The site on CyaY, the iron-sulfur cluster assembly protein of Photobacterium profundum, poses a problem of mixed chemistry. Its strands expose valines and a tryptophan among amides and charged groups, so a binder has to cover nonpolar surface without leaving polar atoms buried and unpaired. All structures and changes in binding described here are computed, not measured.

Target sequence: MMNDTEFHKLVDHALMIIEEGIDESGADIESETTGNVLTLEFENRSQIVINRQEPLHELWLASKSGGYHFKYNNGEWHCTRSGEEFFALVKRECSVHAGETVDWS

Starting minibinder, 83 residues: NNEEVKRFLKHKDPYEILVYQFVEFLLEEYIEKYGKEGITEEIQSAIISRTKNKVKEQMEVKEEKVLELIEEMAKEVLEELLQ

The binder's first helix lays Pro14, Ile17 and Leu18 across the strands, with Phe22 and Phe25 against target Trp60. Its second helix contributes Gln58 and Met59 near target Asn36 and Val37.

## Candidate 1

Phe25His with Lys54Gln in the binder, compared with the starting design, produces about equivalent predicted binding. His25 keeps target Trp60 but gives up Leu56, while Gln54 on the second helix gains a hydrogen bond to target Gln53. Gains and losses may cancel, and the starting design remains the incumbent.

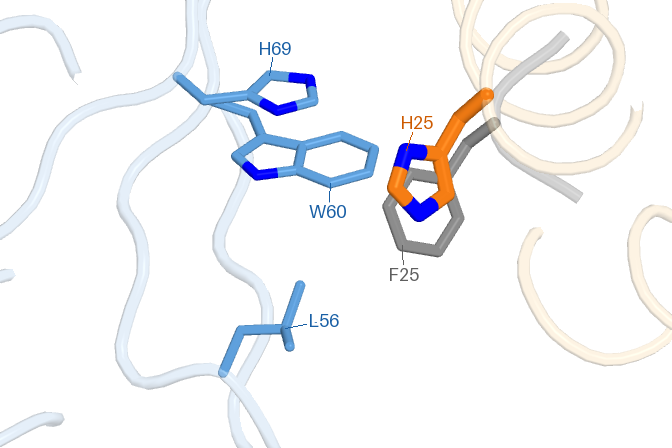
Phe25His, with the old side chain in gray, the new one in orange, and target Leu56, Trp60 and His69 in blue. Only one of the repeated predictions is pictured each time, with dashes for its possible hydrogen bonds; the description keeps to bonds found in a majority of the models.

## Candidate 2

Gln58Lys and Met59Trp on the binder: predicted binding far down versus the incumbent. Gln58 had hydrogen-bonded to the target backbone at Asn36 and Arg52, and Met59 had covered target Thr34 and Val37. The candidate cannot be placed reliably, perhaps because this corner has no room for added charge or bulk.

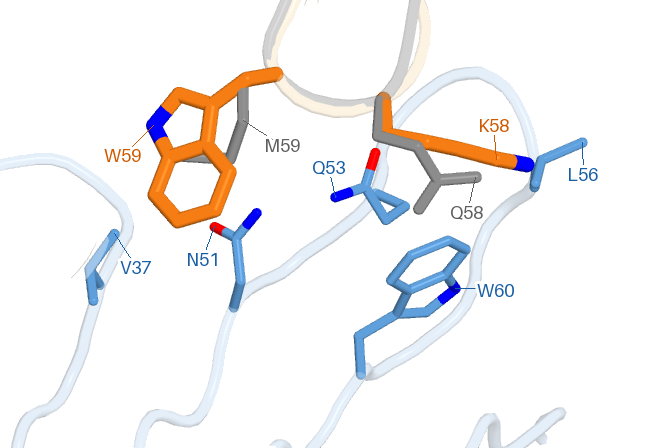
Gln58Lys and Met59Trp, with the old binder overlaid on the new pose, near target Val37, Asn51, Gln53 and Trp60.

## Candidate 3

What Tyr20His and Phe22Gln do to modelled binding is strengthen it. Phe22 had rested against target Gln53 and Trp60, whereas Gln22 hydrogen-bonds to Gln53. Position 20 makes no consistent contact in either form. Pairing two amides is a plausible gain, though neither swap is tested alone. Both carry forward.

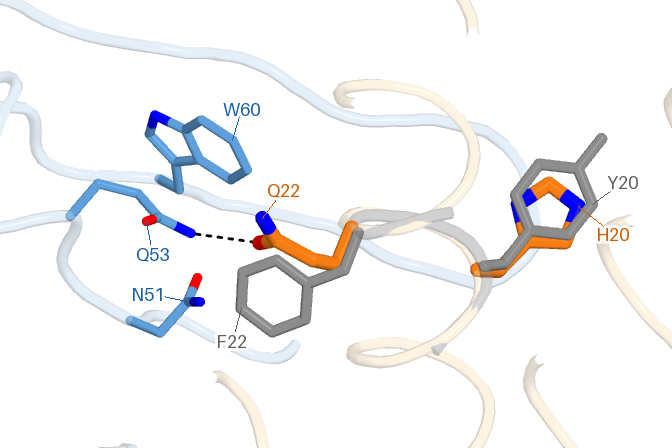
Phe22Gln and Tyr20His, shown with target Asn51, Gln53 and Trp60.

## Candidate 4

Swapped into the incumbent, Ile17Asn, Leu18Trp and Gln58Tyr severely impair predicted binding. Ile17 and Leu18 had shared the nonpolar patch around target Val49, and Gln58 had bonded to target Asn36, Asn51 and Arg52. No dependable pose emerges, so the damage cannot be divided among the swaps.

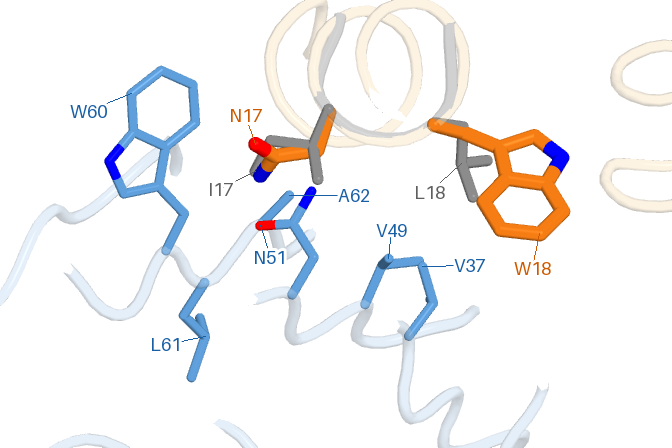
Ile17Asn and Leu18Trp, with the old binder overlaid on the new pose, near target Val37, Val49, Asn51 and Ala62.

## Candidate 5

Pro14Val with Gln22Phe, compared with the incumbent, produces far looser computed binding. Pro14 had sat against target Thr39 and Gln47, and Gln22 had bonded to target Gln53. The new placement is uncertain. Since the starting design docks with Phe22, suspicion leans toward Val14.

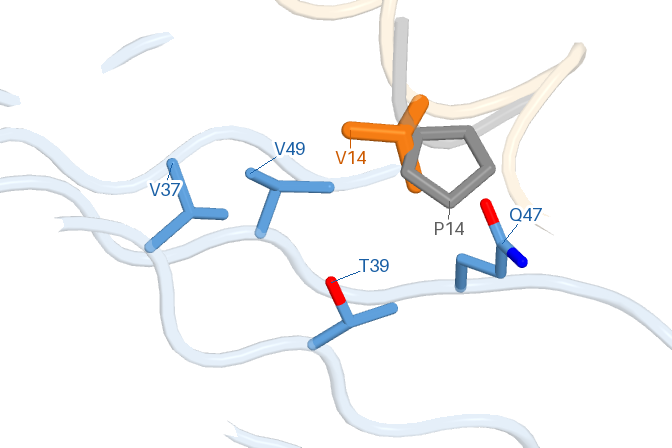
Pro14Val, shown with target Val37, Thr39, Gln47 and Val49.

## Candidate 6

Asp13Leu, Phe25His and Lys54Gln on the binder: predicted binding slightly up versus the incumbent. Position 13 trades a salt bridge with target Lys64 for packing against Gln47 and Lys64. His25 keeps target Trp60 but loses Leu56 and His69, and Gln54 bonds to target Gln53. The latter two swaps were neutral together in candidate 1, which hints that Leu13 helps, although the background has changed. All three carry forward.

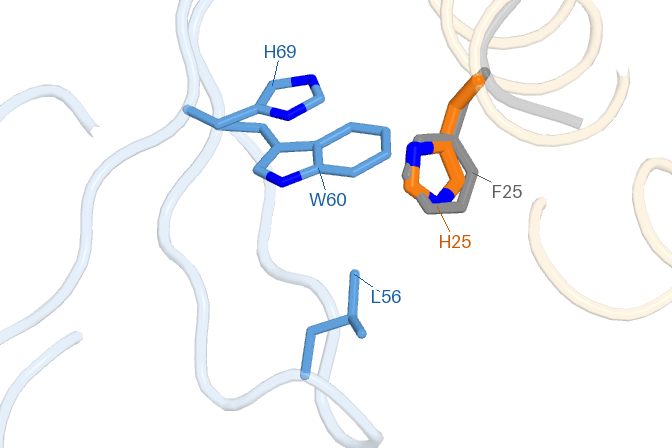
Phe25His beside target Leu56, Trp60 and His69.

## Candidate 7

What Leu13His, Pro14Phe and Glu57Asn do to predicted binding is weaken it greatly. His13 bonds to target Gln47, Phe14 adds contact with target Val49, and Asn57 removes a negative charge near target Glu54. However, binder Ile17 loses target Ala62 and Ser63, and binder Leu18 loses Val49. The large ring at 14 may prop the helix away from the strands.

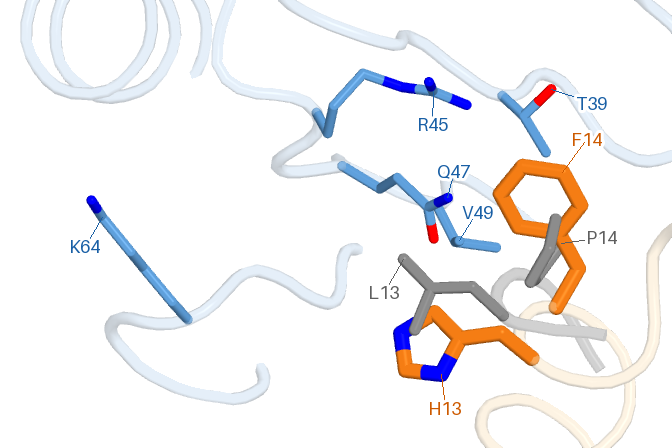
Pro14Phe and Leu13His, shown with target Thr39, Gln47, Val49 and Lys64.

## Candidate 8

Swapped into the incumbent, Arg7Lys, Gln54Phe and Glu60Thr do not appreciably alter modelled binding. Lys7 gains a salt bridge to target Glu32, Phe54 touches target Gln53 without the former hydrogen bond, and Thr60, in a loop, only grazes target Gly35. The new charge pair may offset the losses. The incumbent stays.

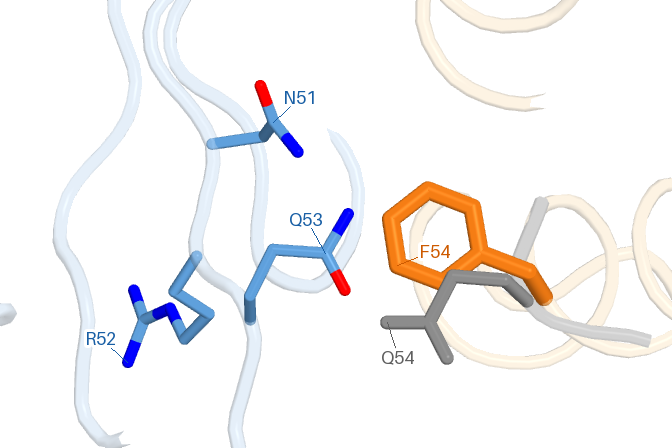
Gln54Phe beside target Asn51, Arg52 and Gln53.

## Candidate 9

Ile17His with Gln58Tyr, compared with the incumbent, produces far looser predicted binding. The swaps replace both the aliphatic side chain over target Val49 and Ala62 and the amide serving target Asn51 and Arg52. Rings may fit poorly at either place, but there is no trustworthy pose to show it.

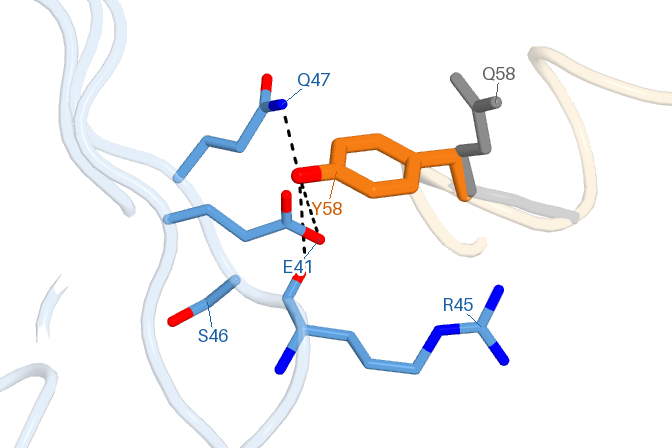
Gln58Tyr, with the old binder overlaid on the new pose, near target Glu41, Arg45, Ser46 and Gln47.

## Candidate 10

Leu13His, Gln21Glu and Met59Thr on the binder: computed binding down versus the incumbent. His13 makes only faint contact with target Gln47 and Lys64, as does the shorter Thr59 with target Thr34 and Val37. Glu21 lies against target Trp60 and Ala62, like the glutamine before it. Thinner packing and a partly buried charge could both contribute.

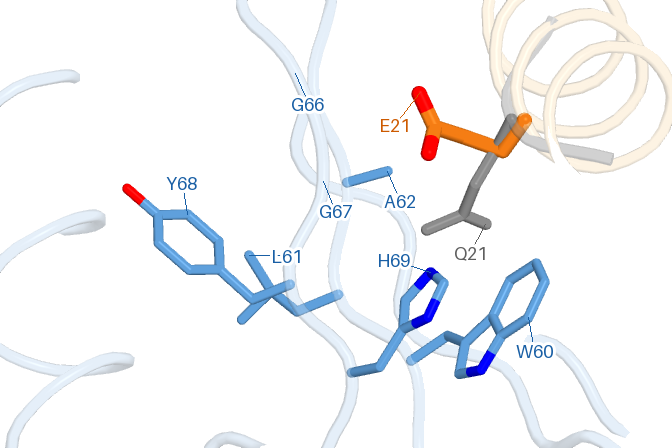
Gln21Glu, shown with target Trp60, Ala62 and His69.

## Candidate 11

What Pro14Thr, Gln21Ser and Arg50Met do to predicted binding is strengthen it. Where proline simply rested against target Thr39 and Gln47, Thr14 hydrogen-bonds to Gln47 through both backbone and side chain, and touches Val49. Threonine offers a hydroxyl and a backbone NH that proline lacks, which may explain the gain, though the swap is not isolated. Ser21 largely withdraws from target Trp60 and Ala62, and position 50 has no lasting contact before or after. Binder His11 also gains a bond to target Glu32. All three swaps carry forward.

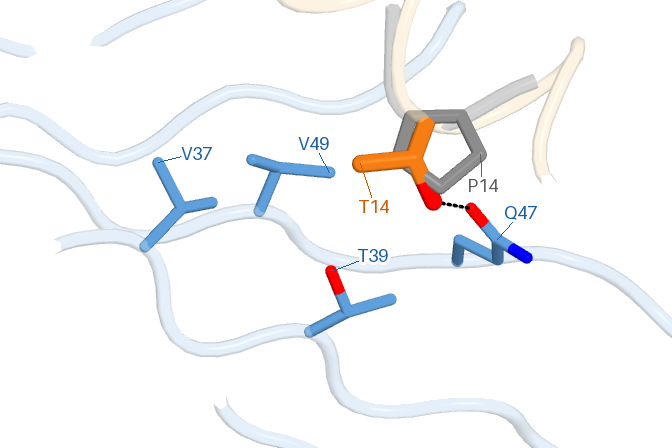
Pro14Thr beside target Val37, Thr39, Gln47 and Val49.

## Candidate 12

Swapped into the incumbent, Ile17Gln, Ser21Phe and Gln22Tyr sharply impair modelled binding. They put a polar group where Ile17 covered target Val49, add bulk near target Trp60, and remove an amide partner of target Gln53. Any of these could matter, and the pose is too uncertain to say which.

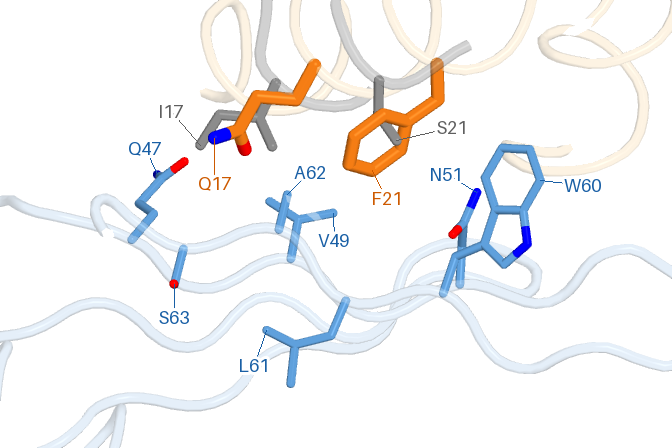
Ile17Gln and Ser21Phe, shown with target Gln47, Val49, Trp60 and Ala62.

## Candidate 13

Thr14Ile, His25Met and Glu28Tyr, compared with the incumbent, produce far looser predicted binding. The binder adopts a different pose. Ile14 lies by target Gly66, while positions 25 and 28 move toward target Thr34. Losing the Thr14 bonds to target Gln47 and the Glu28 salt bridge to target Arg81 may remove what holds the helix in register.

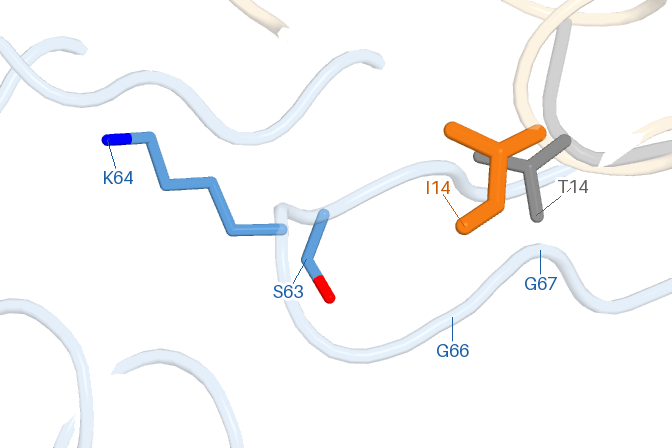
Thr14Ile, with the old binder overlaid on the new pose, near target Ser63, Lys64, Gly66 and Gly67.

## Candidate 14

Leu13Glu, Ser21Gln and His25Phe on the binder: predicted binding roughly flat versus the incumbent. Glu13 keeps leucine's contacts, Gln21 bonds to target Asn51, and Phe25 regains target Leu56. Meanwhile binder Gln58 loses its own bond to Asn51, and binder Ile17 leaves target Gln47. Contacts seem merely redistributed, and the swaps are not kept.

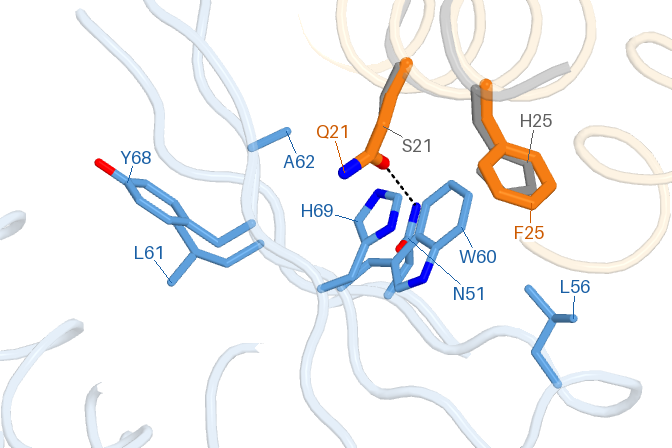
Ser21Gln and His25Phe, shown with target Asn51, Leu56, Trp60 and His69.

## Candidate 15

What Leu13Gln and Met59Val do to computed binding is leave it about as is. Gln13 retains the packing and adds hydrogen bonds to the target backbone at Arg45 and Gln47. Val59 scarcely reaches target Thr34 and Val37, and binder Gln54 loses target Gln53. The effects may balance, and the incumbent stays.

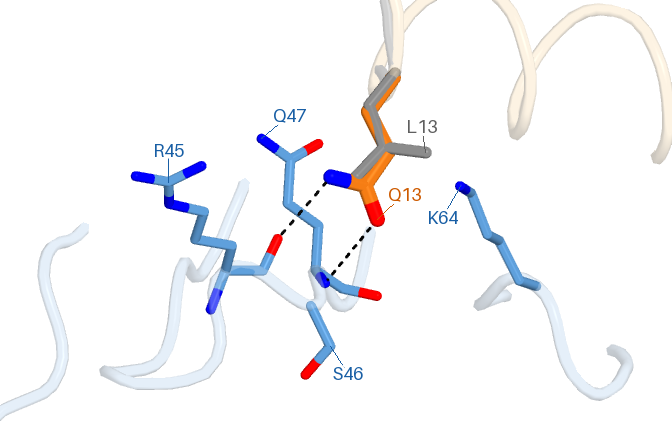
Leu13Gln beside target Arg45, Ser46, Gln47 and Lys64.

## The resulting design

The best design overall is candidate 11: NNEEVKRFLKHKLTYEILVHSQVEHLLEEYIEKYGKEGITEEIQSAIISMTKNQVKEQMEVKEEKVLELIEEMAKEVLEELLQ

It carries Asp13Leu, Pro14Thr, Tyr20His, Gln21Ser, Phe22Gln, Phe25His, Arg50Met and Lys54Gln. Its predicted binding is far better than that of the starting design, and its interface is modelled with confidence.

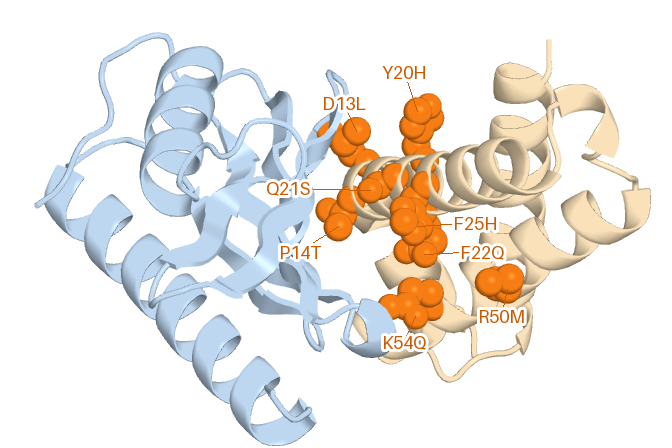
The whole final complex, with the target in pale blue, the binder in pale orange, and side chains that differ from the start as orange spheres.

## What the target wants

The predictions favor an aliphatic centre bordered by hydrogen bonds, although grouped swaps make each preference an inference. Binder Ile17 and Leu18 cover target Val37, Val49 and Ala62, and Met59 extends that cover to target Thr34. Around them, the favored binder residues are a small hydrogen-bonding threonine at 14 for target Gln47, glutamines at 22 and 54 for target Gln53, and Gln58 for target Asn51 and the nearby backbone. Binder Glu28 supplies a charge partner for target Arg81.

Other binder positions appear more forgiving. Leucine, glutamine and glutamate at 13 all occur in comparable designs, as do serine and glutamine at 21, and either histidine or phenylalanine at 25 can meet target Trp60.

The predictions argue against polar replacements for Ile17, against valine, isoleucine or phenylalanine at 14, and against lysine or tyrosine at 58. Every candidate carrying one of these fares far worse. New contacts at the edge are expected to help most when the central packing survives them.